Changing a minibinder against RegX3

The target was the sensory transduction protein RegX3.

Target sequence: MHMRVLVIDPDDGTAEPLVCRLVRNGHQVRRARTGRAGLQACEQAEVVLLDLELPDLDGLQVCTEIRARGNTPLITFTSRDTELDRVLSLRSGADDCLVKPYGFRELIARMNAVARRVTTGGGPVGVSCGALRLDPGAREARLGERSLELTRKEFDILLLLASAPETVISRRDLIAAVWADEWAISTRTVDTHVSALRAKLGEGWITTVRGVGYRLEDTSRAAPPPGPAGTGGTGARPEPVDGMAG

Starting binder sequence: SLSPSERIRARARAFAAILFDILLFVRRAFAQDNSPEEDERVKEILMAILAFIERVLEASLRETDDEEDRRRIERELRRVDLVREIVLEAFN

Here is the predicted structure of the unmutated complex.
Amino acid sequence: MHMRVLVIDPDDGTAEPLVCRLVRNGHQVRRARTGRAGLQACEQAEVVLLDLELPDLDGLQVCTEIRARGNTPLITFTSRDTELDRVLSLRSGADDCLVKPYGFRELIARMNAVARRVTTGGGPVGVSCGALRLDPGAREARLGERSLELTRKEFDILLLLASAPETVISRRDLIAAVWADEWAISTRTVDTHVSALRAKLGEGWITTVRGVGYRLEDTSRAAPPPGPAGTGGTGARPEPVDGMAG
Amino acid sequence: SLSPSERIRARARAFAAILFDILLFVRRAFAQDNSPEEDERVKEILMAILAFIERVLEASLRETDDEEDRRRIERELRRVDLVREIVLEAFN
């Protein structure tokens, strides 16, 4: 697999050999020596390799900013012996973190793994619930003919809920399944993601079980789902296309 | 015999270990089905530890002139803030 790689690392001793080996493995490589230069170049990258020890910015802040700009695969590096920065970089948006020293073959394997998670193609068996269709391999979601624009966490939440429709899944179980390797996740973070997901699906799909968690309704047996707009406050679900004003 | 910079670095390693232990404790608390009273007690203890670390770091920042050491302390304070957010999110 050949990719456009951005290496953000101020240390010539580590970065120059890494760049050389990546080029020899067929990658197009750019190097930034500072966090600011890295942020300027990250939009052109298909994968970012970020050393958390930067001369100008906190590496965790750079990690957060790169993730805020898009879903580019992001691997962080730390020279510390502690697990703290590994956990915090993953919370800040990194897809993986390596503690120096690391092997080049290990890095290549991790780069390929993070790139595969965003690649479309054939994969595991899809999941369906009524008009909802999920393709875990392609990480695509459709509602009837409409493609849903979901973040990675929104997709993972929806996949879990759709795998057990009509079943209440607690906030803690959602965290354990969707944020398995992350330490920074509260029930409020889950609520924020479910709120965004609910807005994209429309009313009637996700039921909040107050104080407990969430359930996906099996709408294949019930009334048609309402539209996301104005008339969805009470009683029977209105037709989505009618555009009823709030 | 440690220099001021060496003491700052040694303390940073110790505080990073404590902050990581807090994260491990939060993860373990999620694995248990604690009562609301137990959760509130744990939260109070963790918040007190974070507040103590923060006060030590703020005092150290006021006493530190070296620019690299000041950046290190500022990075530590940001990590305290992140861990505090995790604790608050875990127990709300």
């Amino acid at each position: 697999m050949h990719m456009r790689v951005l290496v953000i690392d101020p240390d010539d001793g580590t970065a120059e050999p890494l760049v050389c080996r990546l080029v020899r493995n067929g990658h197009q490589v750019r190097r930034a020596r500072t966090g600011r230069a890295g942020l300027q170049a990250c939009e052109q990258a298909e994968v970012v390799l970020l050393d958390l020890e930067l001369p100008d910015l906190d590496g965790l802040q750079v990690c957060t900013e790169i993730r805020a700009r898009g879903n580019t695969p992001l691997i962080t590096f730390t020279s510390r012996d502690t697990e703290l920065d590994r956990v915090l970089s993953l919370r800040s948006g990194a897809d993986d973190c390596l503690v120096k020293p690391y092997g080049f073959r290990e890095l290549i394997a991790r780069m390929n793994a993070v790139a595969r998670r965003v690649t479309t193609g054939g994969g595991p068996v899809g999941v369906s619930c009524g008009a909802l269709r999920l393709d875990p391999g392609a990480r695509e979601a459709r509602l009837g003919e409409r493609s849903l624009e979901l973040t990675r966490k929104e997709f993972d939440i929806l996949l879990l809920l759709a795998s057990a429709p009509e079943t209440v899944i607690s906030r803690r179980d959602l965290i354990a399944a969707v944020w398995a390797d992350e330490w920074a996740i509260s029930t409020r973070t889950v609520d924020t993601h479910v709120s965004a997901l609910r807005a994209k699906l429309g009313e009637g799909w996700i039921t909040t079980v107050r104080g407990v968690g969430y359930r996906l309704e099996d709408t294949s047996r019930a009334a048609p789902p309402p539209g996301p707009a104005g008339t969805g406050g009470t009683g029977a679900r209105p037709e989505p296309v009618d555009g009823m004003a709030g | 015999s440690l220099s001021p910079s060496e003491r700052i670095r040694a303390r940073a390693r110790a505080f990073a270990a404590i902050l990581f232990d807090i994260l491990l404790f939060v993860r373990r608390a999620f694995a248990q089905d604690n009562s609301p009273e137990e959760d509130e007690r744990v939260k109070e203890i963790l918040m007190a530890i974070l507040a103590f670390i923060e006060r030590v770091l703020e005092a150290s920042l006021r006493e530190t002139d070296d620019e690299e050491d000041r950046r290190r302390i500022e990075r530590e304070l940001r990590r305290v803030d992140l861990v505090r957010e995790i604790v608050l999110e875990a127990f709300n």

Every structure and outcome described here came from a model's prediction, not from an experiment.

The starting design served as the template, and the first mutant combined L19H, L23I and I86V. In helix 1, L19 had rested against target L84, and L23 against target V87 and W183, while I86 in helix 3 lay along target R91. After these changes, the binder showed a large loss in predicted affinity. It could not be placed reliably on the target. Disturbing three hydrophobic contacts at once was probably too much, though no single change could be blamed.

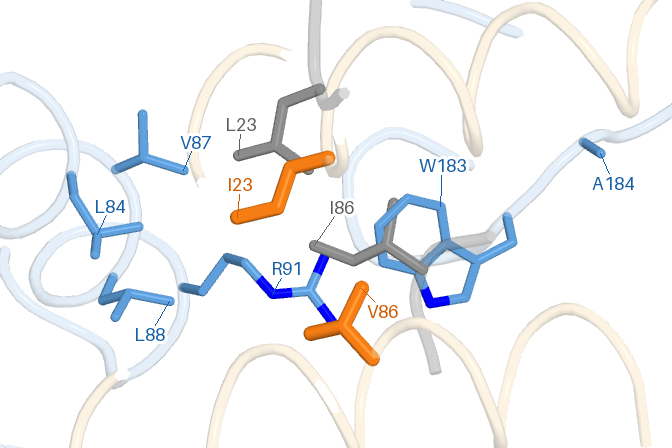
L23I and I86V near target V87, R91 and W183, with old side chains in gray, new ones in orange and target residues in blue. In every panel, a dashed line is a polar contact in that particular model; the discussion ignores those that don't recur across predictions.

The next mutant carried F20L and E89Y. F20 in helix 1 had covered target E83 and L84, and E89 in helix 3 had formed a salt bridge with target R91. In silico, the pair lowered affinity. L20 kept only the contact with E83, Y89 found no lasting partner, and the binder shifted, taking its L23 and L24 off target W183. Both the smaller hydrophobic surface and the missing charge may have contributed.

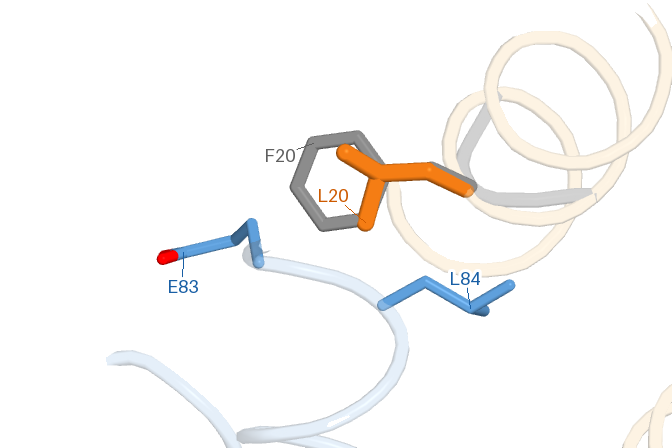
F20L beside target E83 and L84, with the old binder laid onto the new pose.

L23A, L24R and R79K came next. L23 and L24 had shared target W183, with L23 also reaching V87. R79 in helix 3 had bridged target D58 and D85 and leaned on L60 and L88, despite the nearby positive charge of target R80. These changes were predicted to weaken affinity greatly, and no dependable binding position emerged. Alanine and arginine likely suited the hydrophobic patch poorly, and lysine, though positive, lacks the broad guanidinium group that helps arginine span two carboxylates.

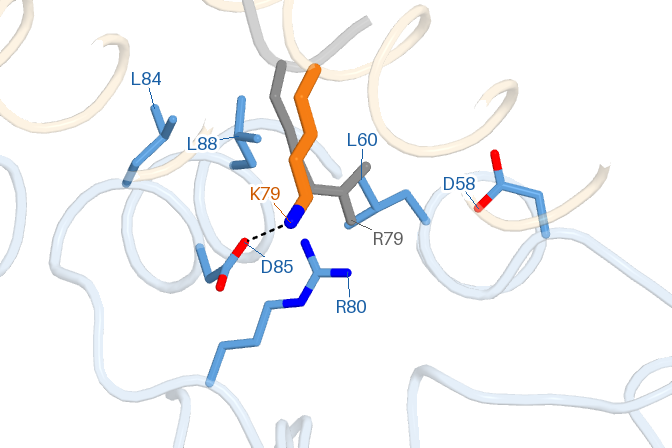
R79K among target D58, L60, D85 and L88.

Another mutant paired L50A with R71F. L50 in helix 2 had made no regular contact with the target, and R71 in helix 3 had only grazed target P55. There was reason to expect stronger binding from this pair. F71 settled against the target loop at P55, D56 and L57, and binder R75 gained a salt bridge to target E53, while A50 stayed out of the interface. An aromatic ring plausibly suited the proline and leucine better than arginine had, although the two changes were not tested separately. Both entered the template.

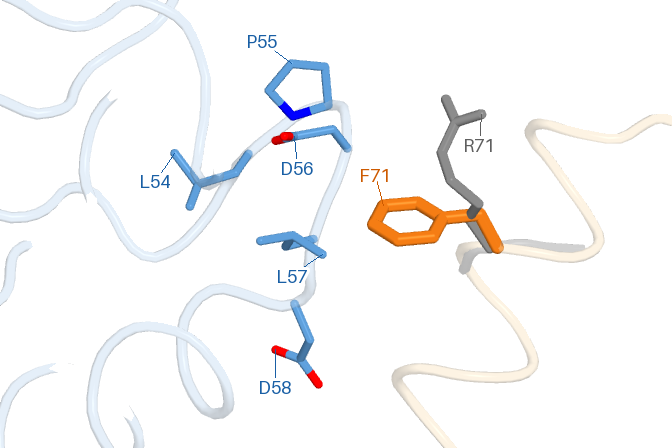
R71F at target P55, D56 and L57, with the old binder laid onto the new pose.

F20V and E89L were then made together. In this template, F20 touched target E83, L84 and V87, and E89 still paired with target R91. After the changes, the modelled binder had less affinity than the template. It moved on the target, V20 fell short of V87, and L89 merely brushed target A199. Valine probably offered too little reach, and leucine could not replace a salt bridge.

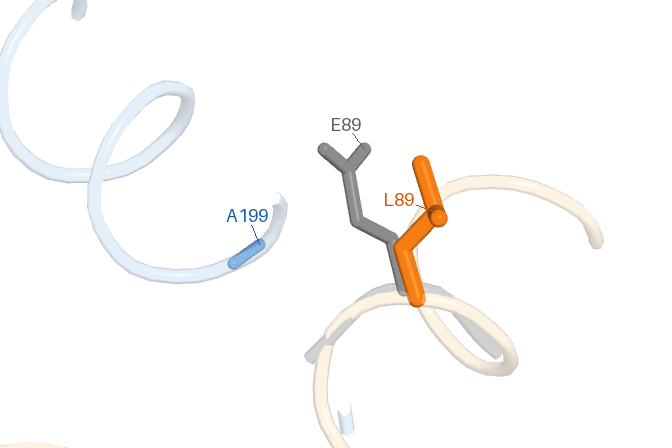
E89L near target A199, with the old binder laid onto the new pose.

The following mutant combined L24W and F71E, replacing the leucine on target W183 and the ring on target P55, D56 and L57. In silico, affinity fell steeply. The binder adopted a different orientation, with W24 against target R188 and E71 free of the target. Tryptophan may have been too bulky for the original site, and glutamate brought a negative charge toward an already acidic loop.

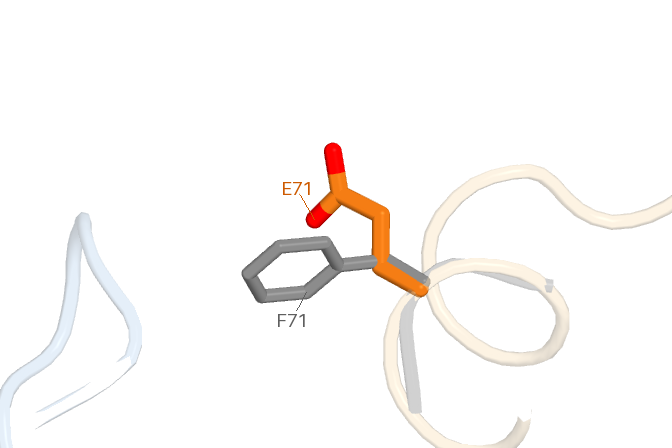
F71E, with the old binder laid onto the new pose and no target residue near enough to draw.

A29W, Q32D and L82M were tried next. Neither A29 in helix 1 nor Q32 in the following loop had engaged the target consistently, while L82 in helix 3 had touched target L88. This combination improved predicted affinity. M82 reached target L60 as well as L88, D32 lightly touched target R172, and W29 made no persistent contact. The longer, flexible methionine may have filled the space between the leucines, and aspartate may have benefited from the nearby positive charge. The credit could not be divided, and all three joined the template.

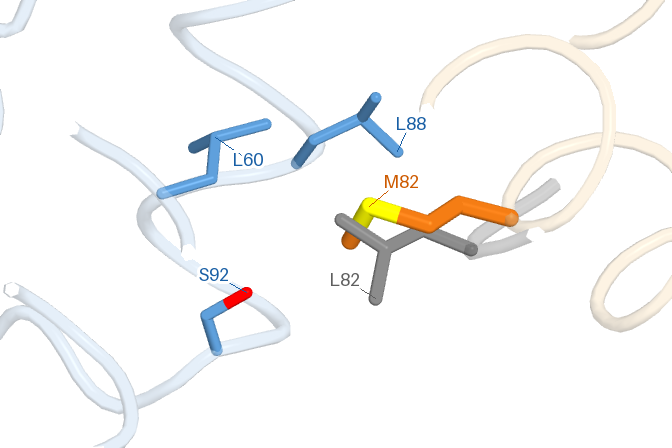
L82M beside target L60, L88 and S92.

The next mutant carried R27V, F71G and N92R. R27 in helix 1 had lain against target W183, F71 against the target's P55 loop, and the terminal N92 had just reached target R188. Weaker binding was the expected result. None of the new residues held a contact, the binder shifted, and its R72 and R75 both lost salt bridges to target E53. Removing the ring may have loosened that end of helix 3, while valine was probably too short to reach W183.

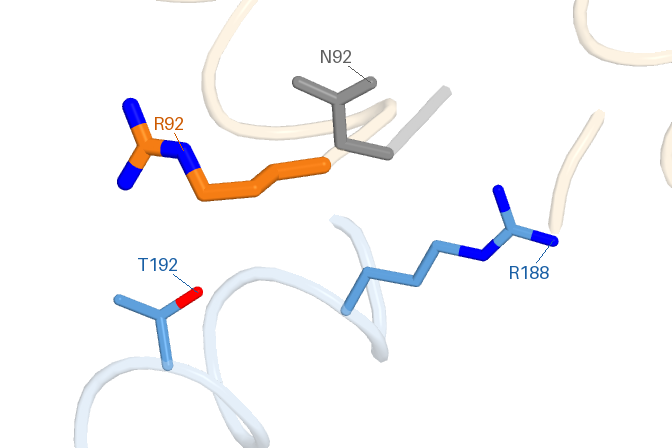
N92R near target R188 and T192.

F30Q was paired with R75H. F30 in helix 1 had touched target S186, and R75 had bridged to target E53 while resting on D58. After these changes, the binder lost predicted affinity relative to the template. Q30 still met S186 and H75 still met D58, but neither H75 nor binder R72 formed a bridge to E53. Histidine, shorter and mostly uncharged, was likely a poor substitute beside these acidic residues.

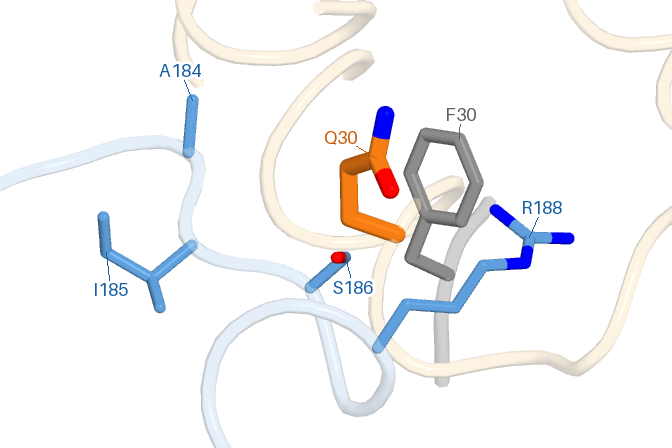
F30Q near target I185, S186 and R188.

R75H appeared again with I86R, altering the arginine at target E53 and D58 and the isoleucine along target R91. In silico, this pair lowered affinity sharply, and the binder's placement became uncertain. The drop exceeded that of the other R75H mutant, suggesting an added cost from putting a positive charge against R91.

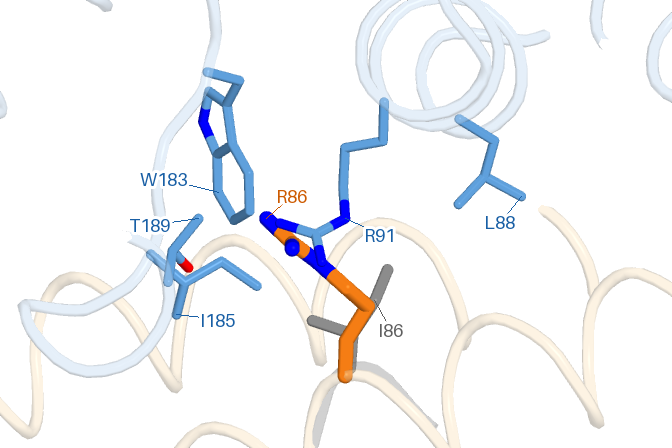
I86R near target L88, R91 and W183, with the mutant laid onto the template's pose.

Another mutant combined L23V, F30W and F91W. L23 had contacted target V87 and W183, and F30 target S186, while F91 in helix 3 had no regular target partner. These changes weakened computed affinity. V23 only skimmed target L84 and V87, and neither tryptophan engaged the target. Valine seemed too short to span the patch, and the larger ring at position 30 gave nothing in return for the lost contact.

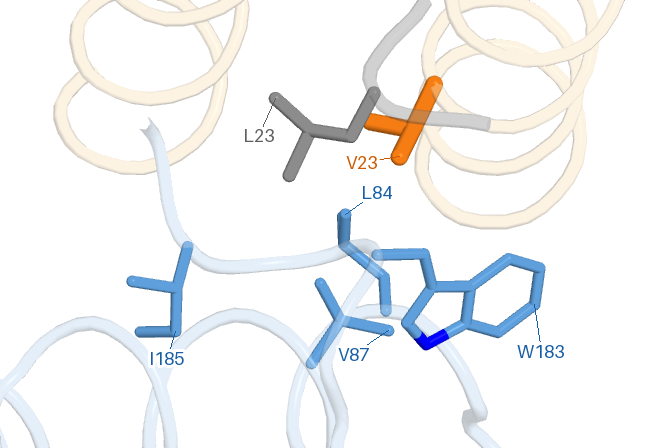
L23V near target L84, V87 and W183.

R27K and A31E followed, both in helix 1. R27 had rested on target W183, and A31 had formed a backbone hydrogen bond with target R172. Binding was expected to be neither appreciably stronger nor weaker. K27 preserved the W183 contact, probably because lysine also has a long chain and a positive tip that suit an aromatic ring. E31 lost the link to R172, while binder R78 gained a hydrogen bond to target Q61. The template was kept unchanged.

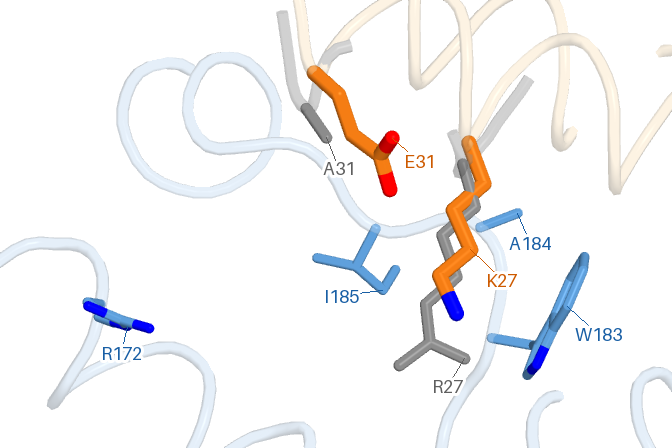
R27K and A31E near target R172 and W183.

The next pair, F20Q and E89M, replaced the ring over target E83, L84 and V87 and the charged partner of target R91. After these changes, predicted affinity was far below the template's. Q20 hydrogen-bonded to target T82 and the backbone of E83 and L84, but M89 had no lasting contact. The binder slid, its L23 picking up target L84 as its R79 left that residue and its R72 left target E53. The new polar bonds apparently could not make up for the lost ring and salt bridges.

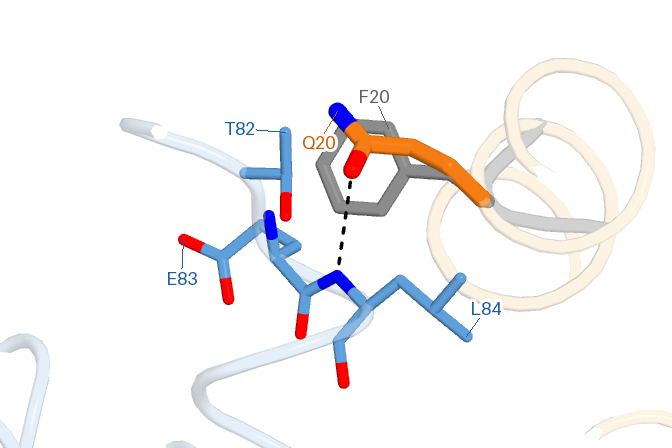
F20Q beside target T82, E83 and L84, with the old binder laid onto the new pose.

L23V, V26L and R27V were combined in helix 1. L23 and R27 had both touched target W183, with L23 also on V87, whereas V26 had no consistent target contact. In silico, affinity dropped greatly. None of the three new residues engaged the target, and the binder moved, its L19 leaving target L84 and its F20 leaving target E83 and V87. Binder L24 found target L84 and binder E76 paired with target R80, but binder R79 also came close to that positive charge. Shortening two side chains on W183 likely undermined the helix's seating.

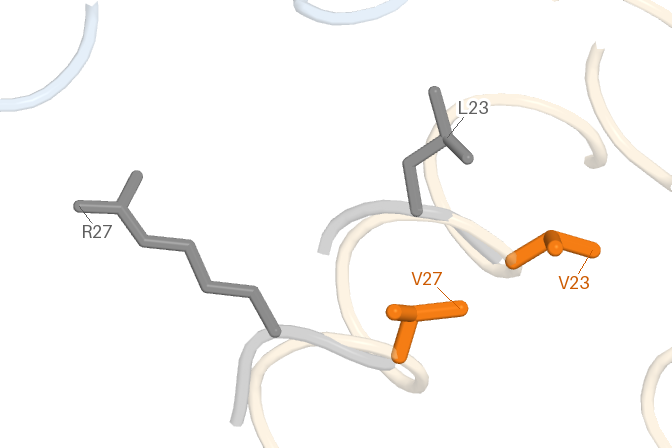
L23V and R27V, with the old binder laid onto the new pose and no target residue near enough to draw.

A further mutant carried L19F, L23I and L24V, replacing the leucines on target L84, V87 and W183. These changes were predicted to weaken affinity severely. F19 and I23 lost their contacts, and V24 scarcely reached W183. All three remained hydrophobic, so shape probably mattered: isoleucine and valine branch close to the backbone and favor helices less than leucine does.

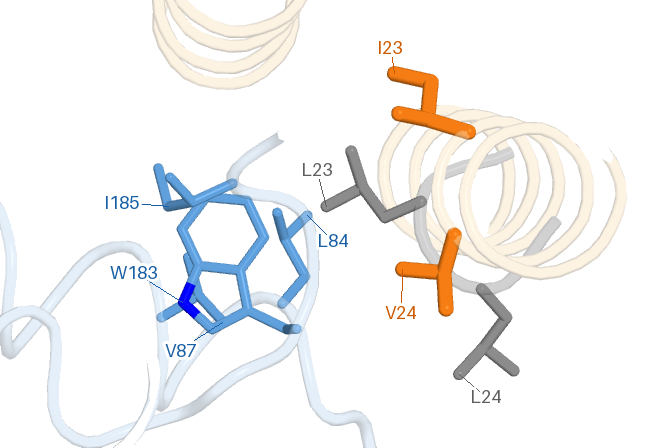
L23I and L24V near target L84, V87 and W183.

The best design was therefore the template carrying A29W, Q32D, L50A, R71F and L82M. Its predicted binding was far better than that of the starting design, and its interface was modelled with confidence.

Final binder sequence: SLSPSERIRARARAFAAILFDILLFVRRWFADDNSPEEDERVKEILMAIAAFIERVLEASLRETDDEEDRFRIERELRRVDMVREIVLEAFN

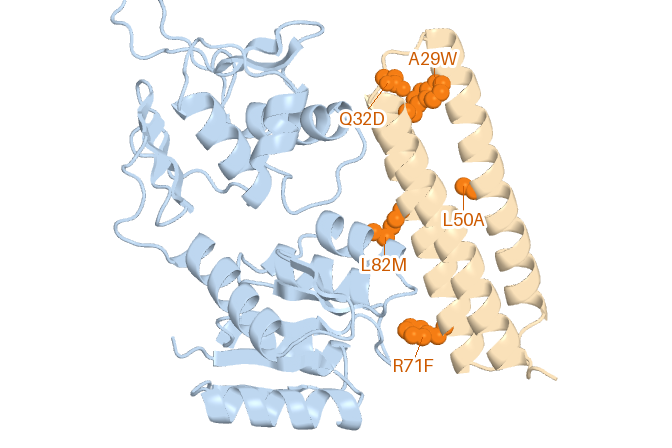
The final complex, with the target in pale blue, the binder in pale orange and the side chains that differ from the start as orange spheres.

The predictions favored a hydrophobic face on binder helix 1, with leucines at 19, 23 and 24 and phenylalanine at 20 covering target L84, V87 and W183. Position 27 suited a long, positive side chain against W183, either arginine or lysine. On helix 3, they favored phenylalanine at 71 for the target's P55 loop, methionine at 82 for target L60 and L88, and arginines at 72, 75, 78 and 79 for the acidic target residues E53, D58 and D85. Target R91 was best met by binder I86 and E89.

The predictions disfavored mutants that shortened or reshaped the helix 1 contacts, removed the ring at 71, gave up the charges at 75 or 89, or placed arginine at 86. Because every mutant carried several changes, these preferences for individual positions remained inferences.